Designing a minibinder against a Rokubacteria phosphotyrosine phosphatase domain

This site posed a mixed chemical problem: a short strand with backbone groups available for hydrogen bonding, hydrophobic side chains around it, a strongly basic helix on one side and acidic residues nearby. A binder had to cover the greasy surface while accommodating both kinds of charge.

The target was a phosphotyrosine protein phosphatase I domain-containing protein from unclassified Candidatus Rokubacteria. All structures and binding outcomes here were predicted by computer, and none is an experimental finding.

Target sequence: MKVLFVCTENVARSRAAETLFHELQGGSGRHEVRSVGTASHAARRITTRELAWADVIAVMEPRHLDAIRQHWPHHVEKVMVLEILDFFLPDEVELRAALEAKIRKLLERCDRRLTA

Starting 66-residue binder: MTVVEKYDLPDYEVRILRDKDGYYRILYRKKSEKEWKWGPYNDTRENARMLIKRAEAKNLEPRLSQ

The predicted pose of the binder on its target:
């Protein structure tokens, strides 16, 4: 499976999700994972190429879904909203804790799709 | 998939479906159209409800955005 994580700037949330997904699958690379941001100044900006590459587009908030819907409405059916809010995440430990259960669930789904 | 909720909005019929993996997908149809369309997946049922409310609120505002 090809998984694309999306947040605004591609610095904290989508990078953490990509790293955690990679760690949880054991570094084997059986699923490919990338991360991007929706902002024009994002470290790695969202593009048509990245969206077309993805089998699953995991966004952190509804506003990231809105950005995709505005420019690439045909990719909305691949979008999954995780709801990891930017507001009041206290530090890296709490961000990772908020992500872990959601990323494990996503990885298990990707594994089921791979072996079915 | 199993339909777990149905919404009859002014311009749309909307359903929330739960898949076997525990994700919630939005299925919707504009009442003036025959075709149903798949919306996004959601990690929780509550998030699916929030997206429906958010879309309804936006639909009420477009002509007043001057």
């Amino acid at each position: 499976m090809k998984v694309l994580f999306v947040c605004t700037e591609n610095v904290a949330r989508s990078r953490a999700a990509e790293t955690l997904f990679h760690e949880l699958q054991g570094g084997s690379g059986r699923h490919e994972v990338r991360s991007v941001g929706t902002a024009s100044h994002a470290a790695r900006r969202i593009t048509t190429r990245e969206l077309a590459w993805a089998d699953v587009i995991a966004v952190m908030e509804p506003r990231h879904l809105d950005a995709i819907r505005q420019h690439w409405p045909h990719h909305v059916e691949k979008v999954m909203v995780l709801e990891i809010l930017d507001f009041f995440l206290p530090d890296e430990v709490e961000l990772r804790a908020a992500l872990e259960a959601k990323i494990r669930k996503l990885l298990e789904r990707c594994d089921r799709r791979l072996t079915a | 998939m199993t339909v777990v909720e149905k919404y009859d909005l002014p311009d749309y019929e909307v359903r929330i479906l739960r898949d076997k993996d525990g994700y919630y997908r939005i299925l919707y149809r504009k009442k003036s159209e025959k075709e149903w369309k798949w919306g996004p997946y959601n990690d929780t049922r509550e998030n699916a409800r929030m997206l429906i409310k958010r879309a309804e609120a936006k639909n009420l505002e477009p002509r007043l955005s001057q």

In the starting model, binder Y41 paired through its backbone with target V79 and V81. Binder D19, D21 and D43 faced the basic helix, with Y23 lying against it. Binder P40, M50 and L51 covered hydrophobic surface on the other side of the strand. Mutated positions below always belong to the binder.

Candidate 1. Y to H at position 23, computed against the starting design, came out strongly negative for binding. The strand residue Y23 had rested on target M80, K105 and R109 and hydrogen-bonded to the backbone of target L106. Histidine is shorter and more polar, so it probably could not supply the same packing and reach. No reliable complex emerged, and the start remained the running best.

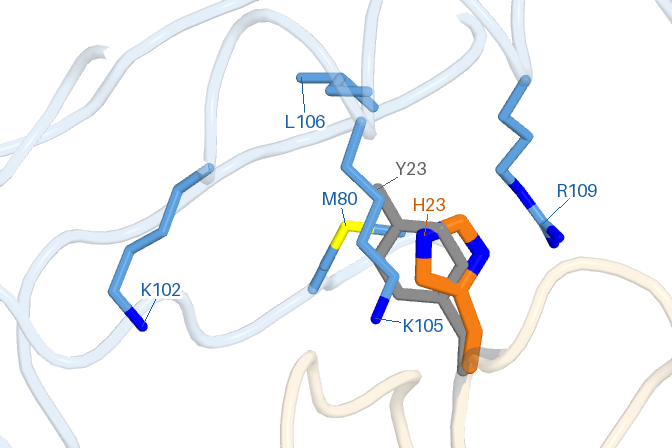
Y to H at position 23, overlaid on the earlier pose near target M80, K105, L106 and R109, with the old side chain gray, the new one orange and target residues blue. Only one of the repeated predictions is pictured each time, with dashes for its possible hydrogen bonds; the text goes by what most predictions agree on, which may be fewer bonds.

Candidate 2. Bottom line on N to G at position 47: much better predicted binding. This residue in the first helix had only grazed target V81 and E83, and glycine just brushed the latter. Binder P40 now reached target V76, binder L51 reached target V81, and binder N42 hydrogen-bonded to target E83. Binder D43 lost its backbone bond to target V81 and its salt bridge to target K105. Removing the side chain may have let the helix settle against the target. This became the running best.

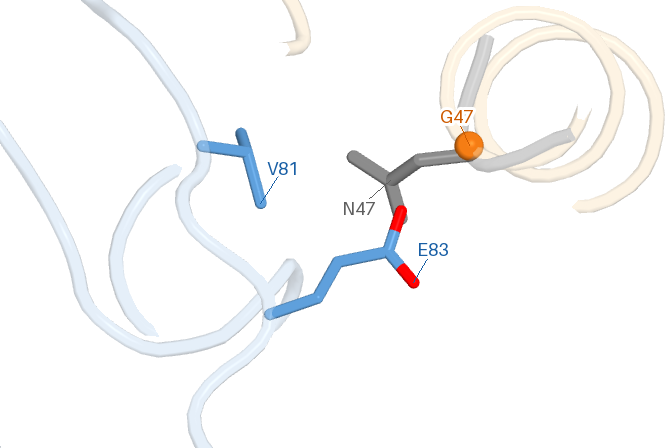
N to G at position 47, beside target V81 and E83.

Candidate 3. The variant with W to Y at position 38, N to R at 42, M to D at 50 and R to L at 54 was a far weaker predicted binder than the running best. W38 had hardly met the target, but M50 and R54 had lain against target P62, and N42 had bonded to target E83. Aspartate at 50 plausibly suited that proline and nearby acid poorly, though without a trustworthy pose no single mutation could be blamed.

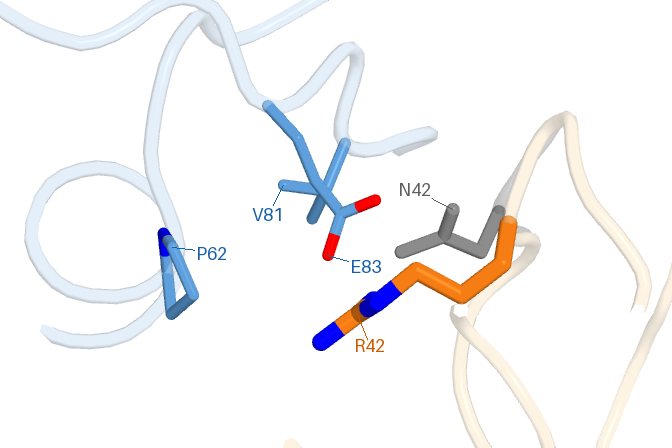
N to R at position 42, with target P62, V81 and E83.

Candidate 4. D to E at position 21, N to D at 42, D to A at 43 and L to V at 51 together gave a sharply negative computed result. The loop residues D21 and D43 had formed salt bridges, the first with target R109, R112 and R113 and the second with target K102. L51 had covered target P62, L65 and V81. Losing a carboxylate and shortening the leucine could each have hurt, but the binder found no dependable placement to inspect.

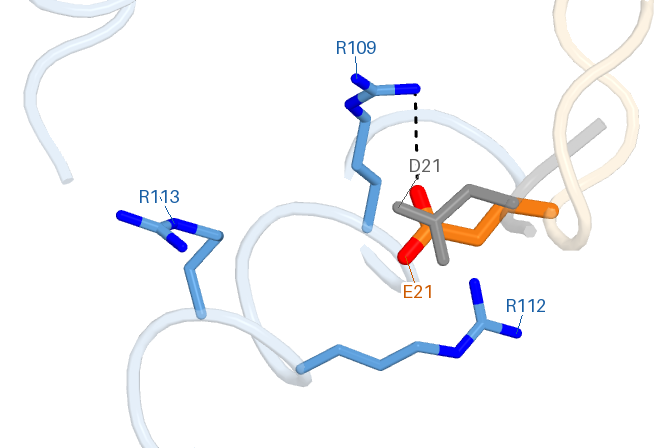
D to E at position 21, with target R109, R112 and R113.

Candidate 5. For P to Y at position 40 with T to H at 44, the bottom line was much poorer predicted binding. P40, on the pairing strand, had nestled against target L65, V76 and V79, while T44 only skimmed target E83. A tyrosine may have been too bulky for the proline's spot, though the docking was uncertain and the mutations were not separated.

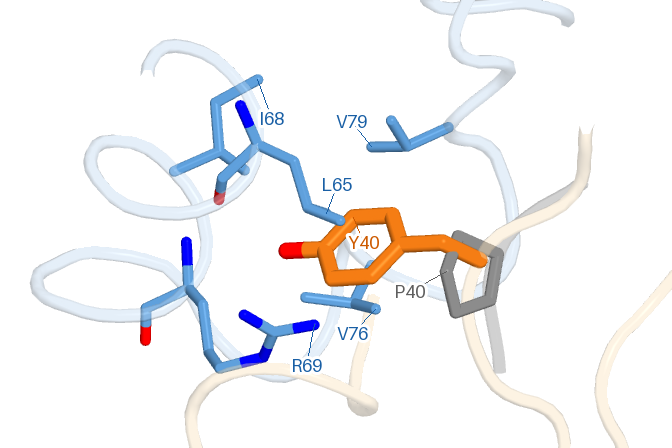
P to Y at position 40, overlaid on the earlier pose near target L65, V76 and V79.

Candidate 6. The variant with D to L at position 21 and R to A at 54 was a weaker predicted binder than the running best. Leucine lay against target E108, R109 and R112 but could not replace the aspartate's salt bridges. Alanine gave up the arginine's contacts with target P62 and D66. Binder D43 regained its backbone bond to target V81, but binder D19 lost its bridge to target R109 and binder M50 left target P62. Reduced charge pairing and reduced cover of the proline were both plausible costs.

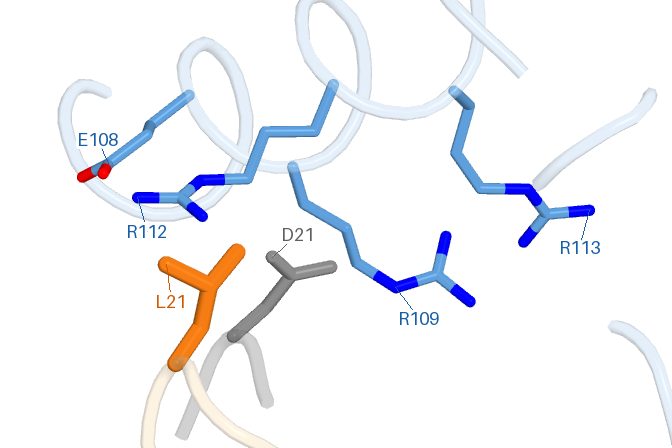
D to L at position 21, with target E108, R109, R112 and R113.

Candidate 7. Y to L at position 23 plus R to K at 54, computed against the running best, was heavily negative for binding. No convincing complex formed. Lysine kept the charge that had faced target D66, whereas leucine lacked both the ring and the hydroxyl of Y23. Given candidate 1, position 23 was the likelier cause.

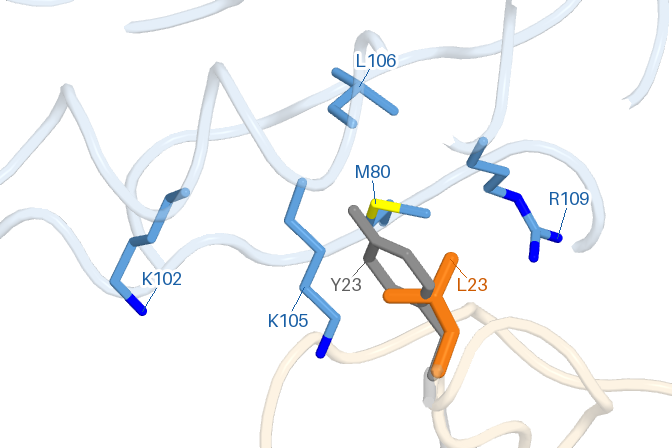
Y to L at position 23, overlaid on the earlier pose near target M80, K105, L106 and R109.

Candidate 8. Bottom line on N to D at position 42: a steep fall in predicted binding. This strand asparagine had hydrogen-bonded to target E83. Aspartate has a similar shape but replaces a donor with a negative charge, which may have been unwelcome in this version of the binder. The model could not place the variant reliably.

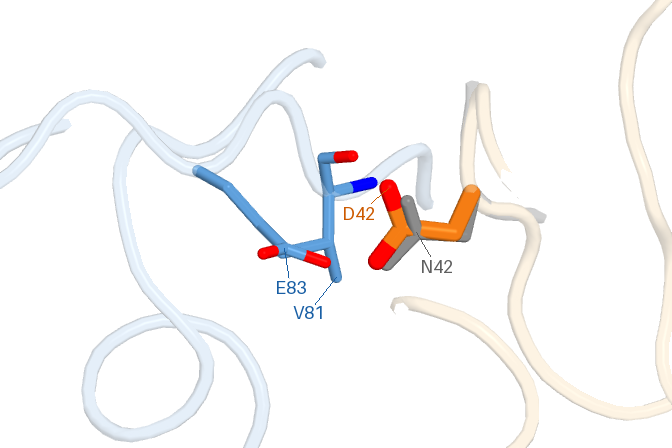
N to D at position 42, overlaid on the earlier pose beside target V81 and E83.

Candidate 9. With Y to E at position 23 and Y to F at 41, the variant was predicted to bind far more weakly than the running best, and its position was unresolved. Phenylalanine could in principle have kept Y41's backbone pairing and its contact with target M80. Glutamate suited the basic helix in charge but offered no ring to lay against it, which I took to be the larger problem.

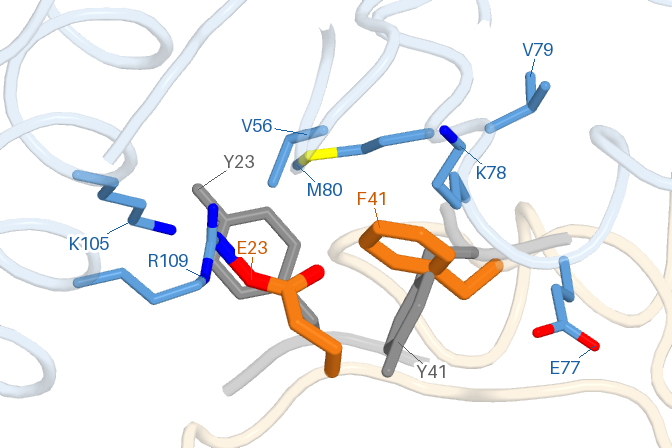
Y to F at position 41 and Y to E at 23, with target V79, M80, K105 and R109.

Candidate 10. D to E at position 21, P to D at 40, Y to W at 41 and L to M at 51 computed as strongly unfavorable for binding. The mutations touched the arginine-facing loop, the pairing strand and the helix at once. Putting a carboxylate against target L65, V76 and V79 looked especially costly, but there was no credible pose to check that against.

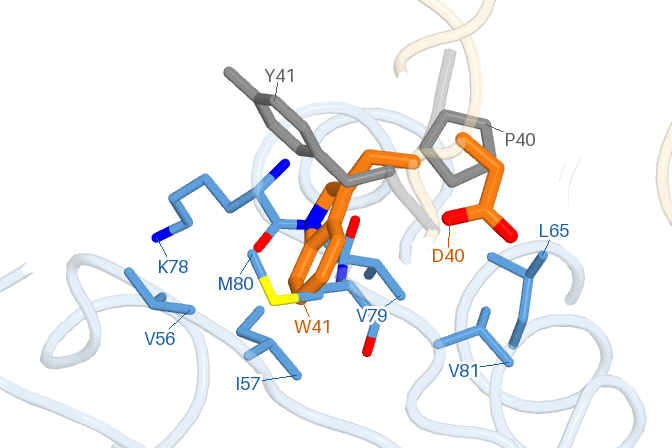
Y to W at position 41 and P to D at 40, overlaid on the earlier pose near target L65, V79, M80 and V81.

Candidate 11. The verdict on Y to V at position 23 was much poorer predicted binding, with no settled arrangement on the target. Valine suits strands, but it is short and has no hydroxyl. As a lone mutation, it supported the idea that this spot needed tyrosine's reach across target M80, K105 and R109 to the backbone of target L106.

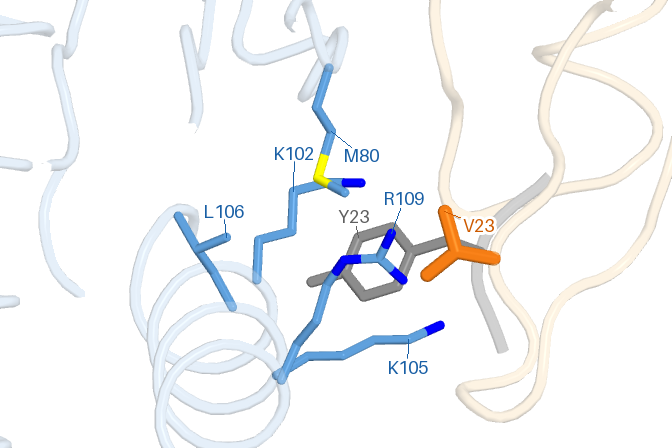
Y to V at position 23, with target M80, K105, L106 and R109.

Candidate 12. The variant with D to K at position 19 and R to Q at 25 was a much weaker predicted binder than the running best. Both positions sat on strands, D19 pairing with target R109 and R25 bonding to the backbone of target E77. Lysine would turn attraction into repulsion, and glutamine might fall short of that backbone. With no reliable pose, either explanation stayed open.

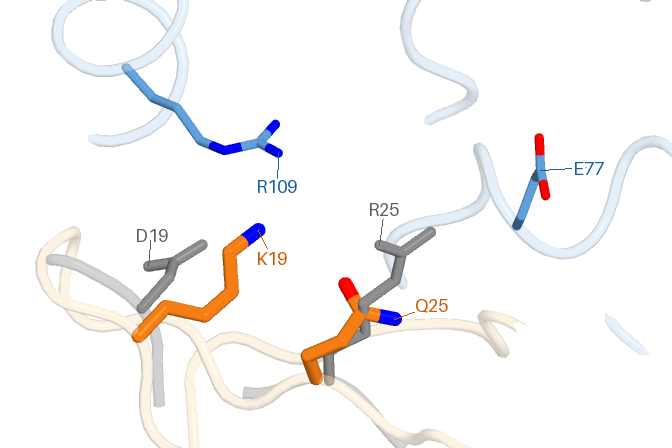
D to K at position 19 and R to Q at 25, with target E77 and R109.

Candidate 13. D to Y at position 19, Y to R at 23, G to A at 39 and Y to H at 41 were, as a set, computed to be very negative for binding. G39 had only lightly contacted target V76 and E77. The other mutations removed an acid and added a base beside target R109, and shrank the ring on target M80. Any of these might explain why no clear complex appeared.

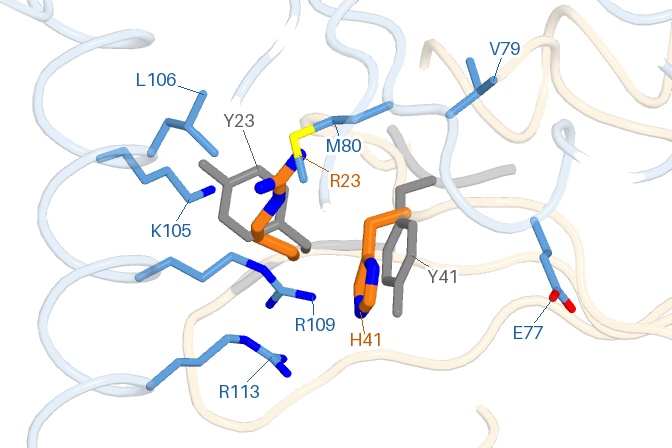
Y to H at position 41 and Y to R at 23, overlaid on the earlier pose near target V79, M80, K105 and R109.

Candidate 14. Bottom line on S to G at position 32, N to R at 42, M to Q at 50 and R to L at 54: far poorer predicted binding. S32 had sat in a loop without lasting target contact. As in candidate 3, arginine at 42 came with a polar replacement for M50, which had lain on target P62 and E83. The placement was again uncertain, so the cause could not be isolated.

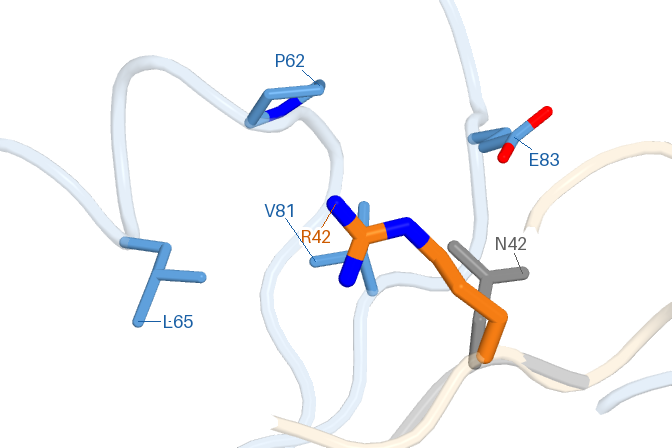
N to R at position 42, with target P62, L65, V81 and E83.

Candidate 15. The variant with K to E at position 20 and R to L at 54 was a stronger predicted binder than the running best, and replaced it. Loop residue 20 went from no steady contact to brushing target R113, probably a better charge match. Leucine stayed on target P62 without the bridge to target D66, so that bridge was dispensable here. Binder D43 recovered its bonds to target V81 and K105 and packed against target L82. Binder N42 lost its hydrogen bond, while binder M50 and L51 slipped off target P62 and V81, respectively. Neither mutation could take sole credit.

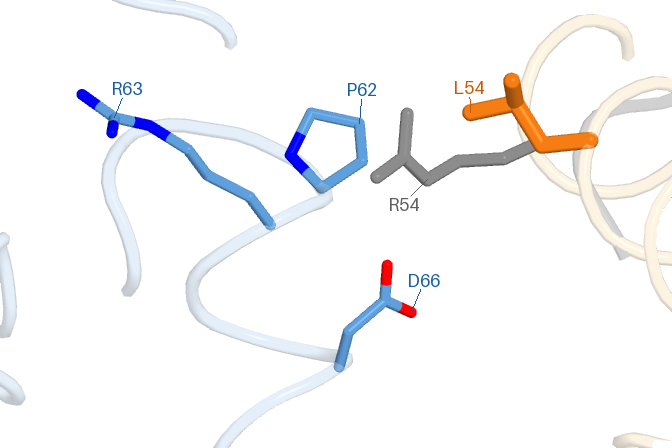
R to L at position 54, with target P62, R63 and D66.

Candidate 16. N to D at position 42, computed against the new running best, was strongly negative for binding and left no dependable pose. N42 now only grazed target V81 and E83, so a lost hydrogen bond was not the explanation. Charge repulsion remained possible, but the contacts did not establish it.

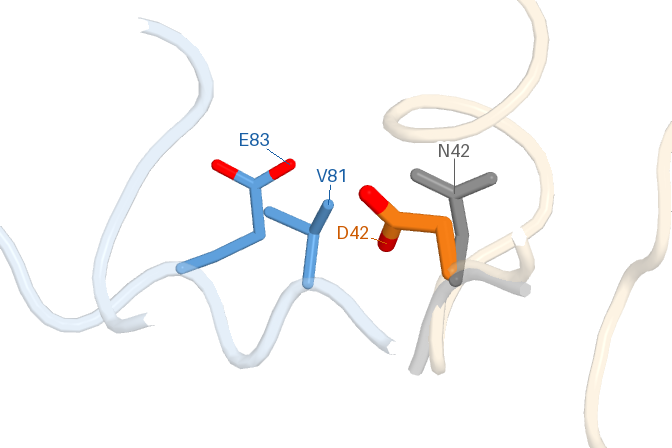
N to D at position 42, beside target V81 and E83.

Candidate 17. P to K at position 40 with D to L at 43 came down to much worse predicted binding. Lysine brought charge to the hydrophobic patch of target L65, V76 and V79. Leucine removed the carboxylate that had paired with target K102 and K105. Both looked like chemical mismatches, though the complex was too uncertain to divide the blame.

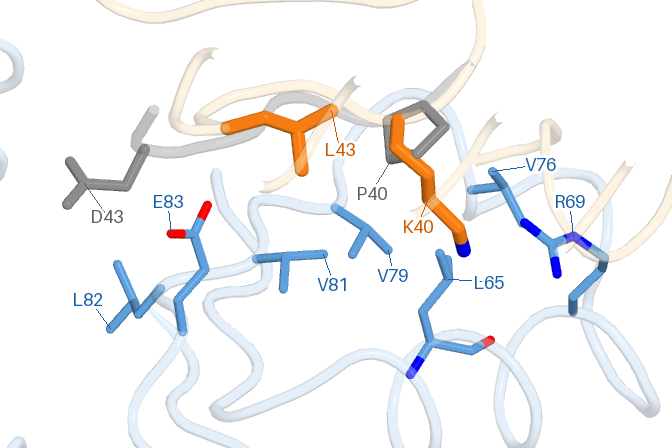
D to L at position 43 and P to K at 40, overlaid on the earlier pose near target L65, V76, V79, V81 and L82.

Candidate 18. The variant with D to S at position 43 and L to I at 54 was a far weaker predicted binder than the running best. Isoleucine still sat on target P62. Serine kept a backbone hydrogen bond to target K105 but lost the lysine salt bridges, the backbone bond to target V81 and the packing on target L82. Binder N42 picked up target E83 as binder T44 let go of it. The losses pointed mainly to position 43.

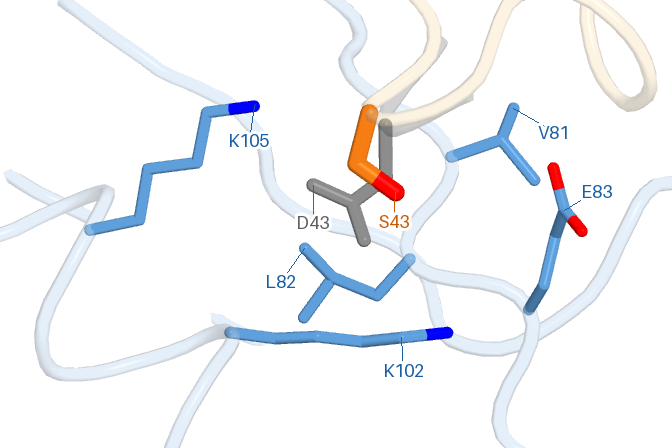
D to S at position 43, with target V81, L82, K102 and K105.

Candidate 19. N to D at position 42, N to K at 59, P to S at 62 and R to N at 63, computed against the running best, were positive for binding and were kept. D42 packed against target V81 and E83 despite the like charge, and binder L51 returned to target V81. Binder D21's packing on target R112 and the backbone hydrogen bonds from binder D43 to target K105 and binder T44 to target E83 were lost. The three helix replacements made no steady target contact, although the old binder R63 had grazed target R69. Since D42 alone had fared badly, they may have changed how the binder folded or sat, but the contacts did not explain the gain.

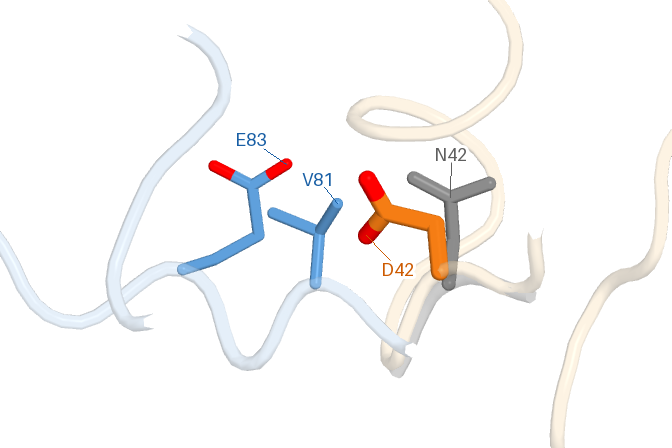
N to D at position 42, with target V81 and E83.

Candidate 19 was the best design overall, with a confidently modelled interface and far better predicted binding than the start. It carried the mutations from candidates 2, 15 and 19.

Final binder: MTVVEKYDLPDYEVRILRDEDGYYRILYRKKSEKEWKWGPYDDTREGARMLIKLAEAKKLESNLSQ

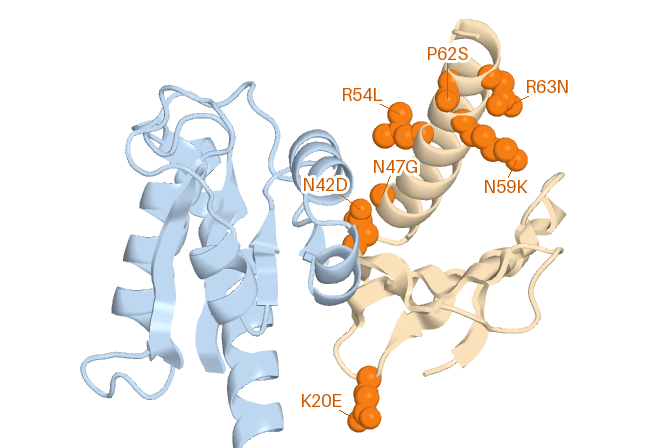
The whole final complex, with the target pale blue, the binder pale orange and side chains that differ from the start as orange spheres.

For this target, the predictions favored backbone pairing with target V79 and V81 through binder positions 41 and 43, with tyrosine at 41 lying on target M80. Toward the basic helix, they favored tyrosine at binder position 23 and aspartates at 19, 21 and 43. The best design also kept binder R25 bonded to the backbone of target E77. On the hydrophobic side, it used binder P40, L51 and L54 against target P62, L65, V76, V79 and V81, with glycine at binder position 47 apparently making room.

Support was clearest for the tyrosine at 23 and the glycine at 47, since those positions were mutated alone. The other preferences rested on contacts and combined mutations. The predictions argued against replacing binder Y23, removing acids that face the basic helix, or putting bulk or charge at binder position 40. Aspartate at binder position 42 was favored only alongside the mutations at 59, 62 and 63.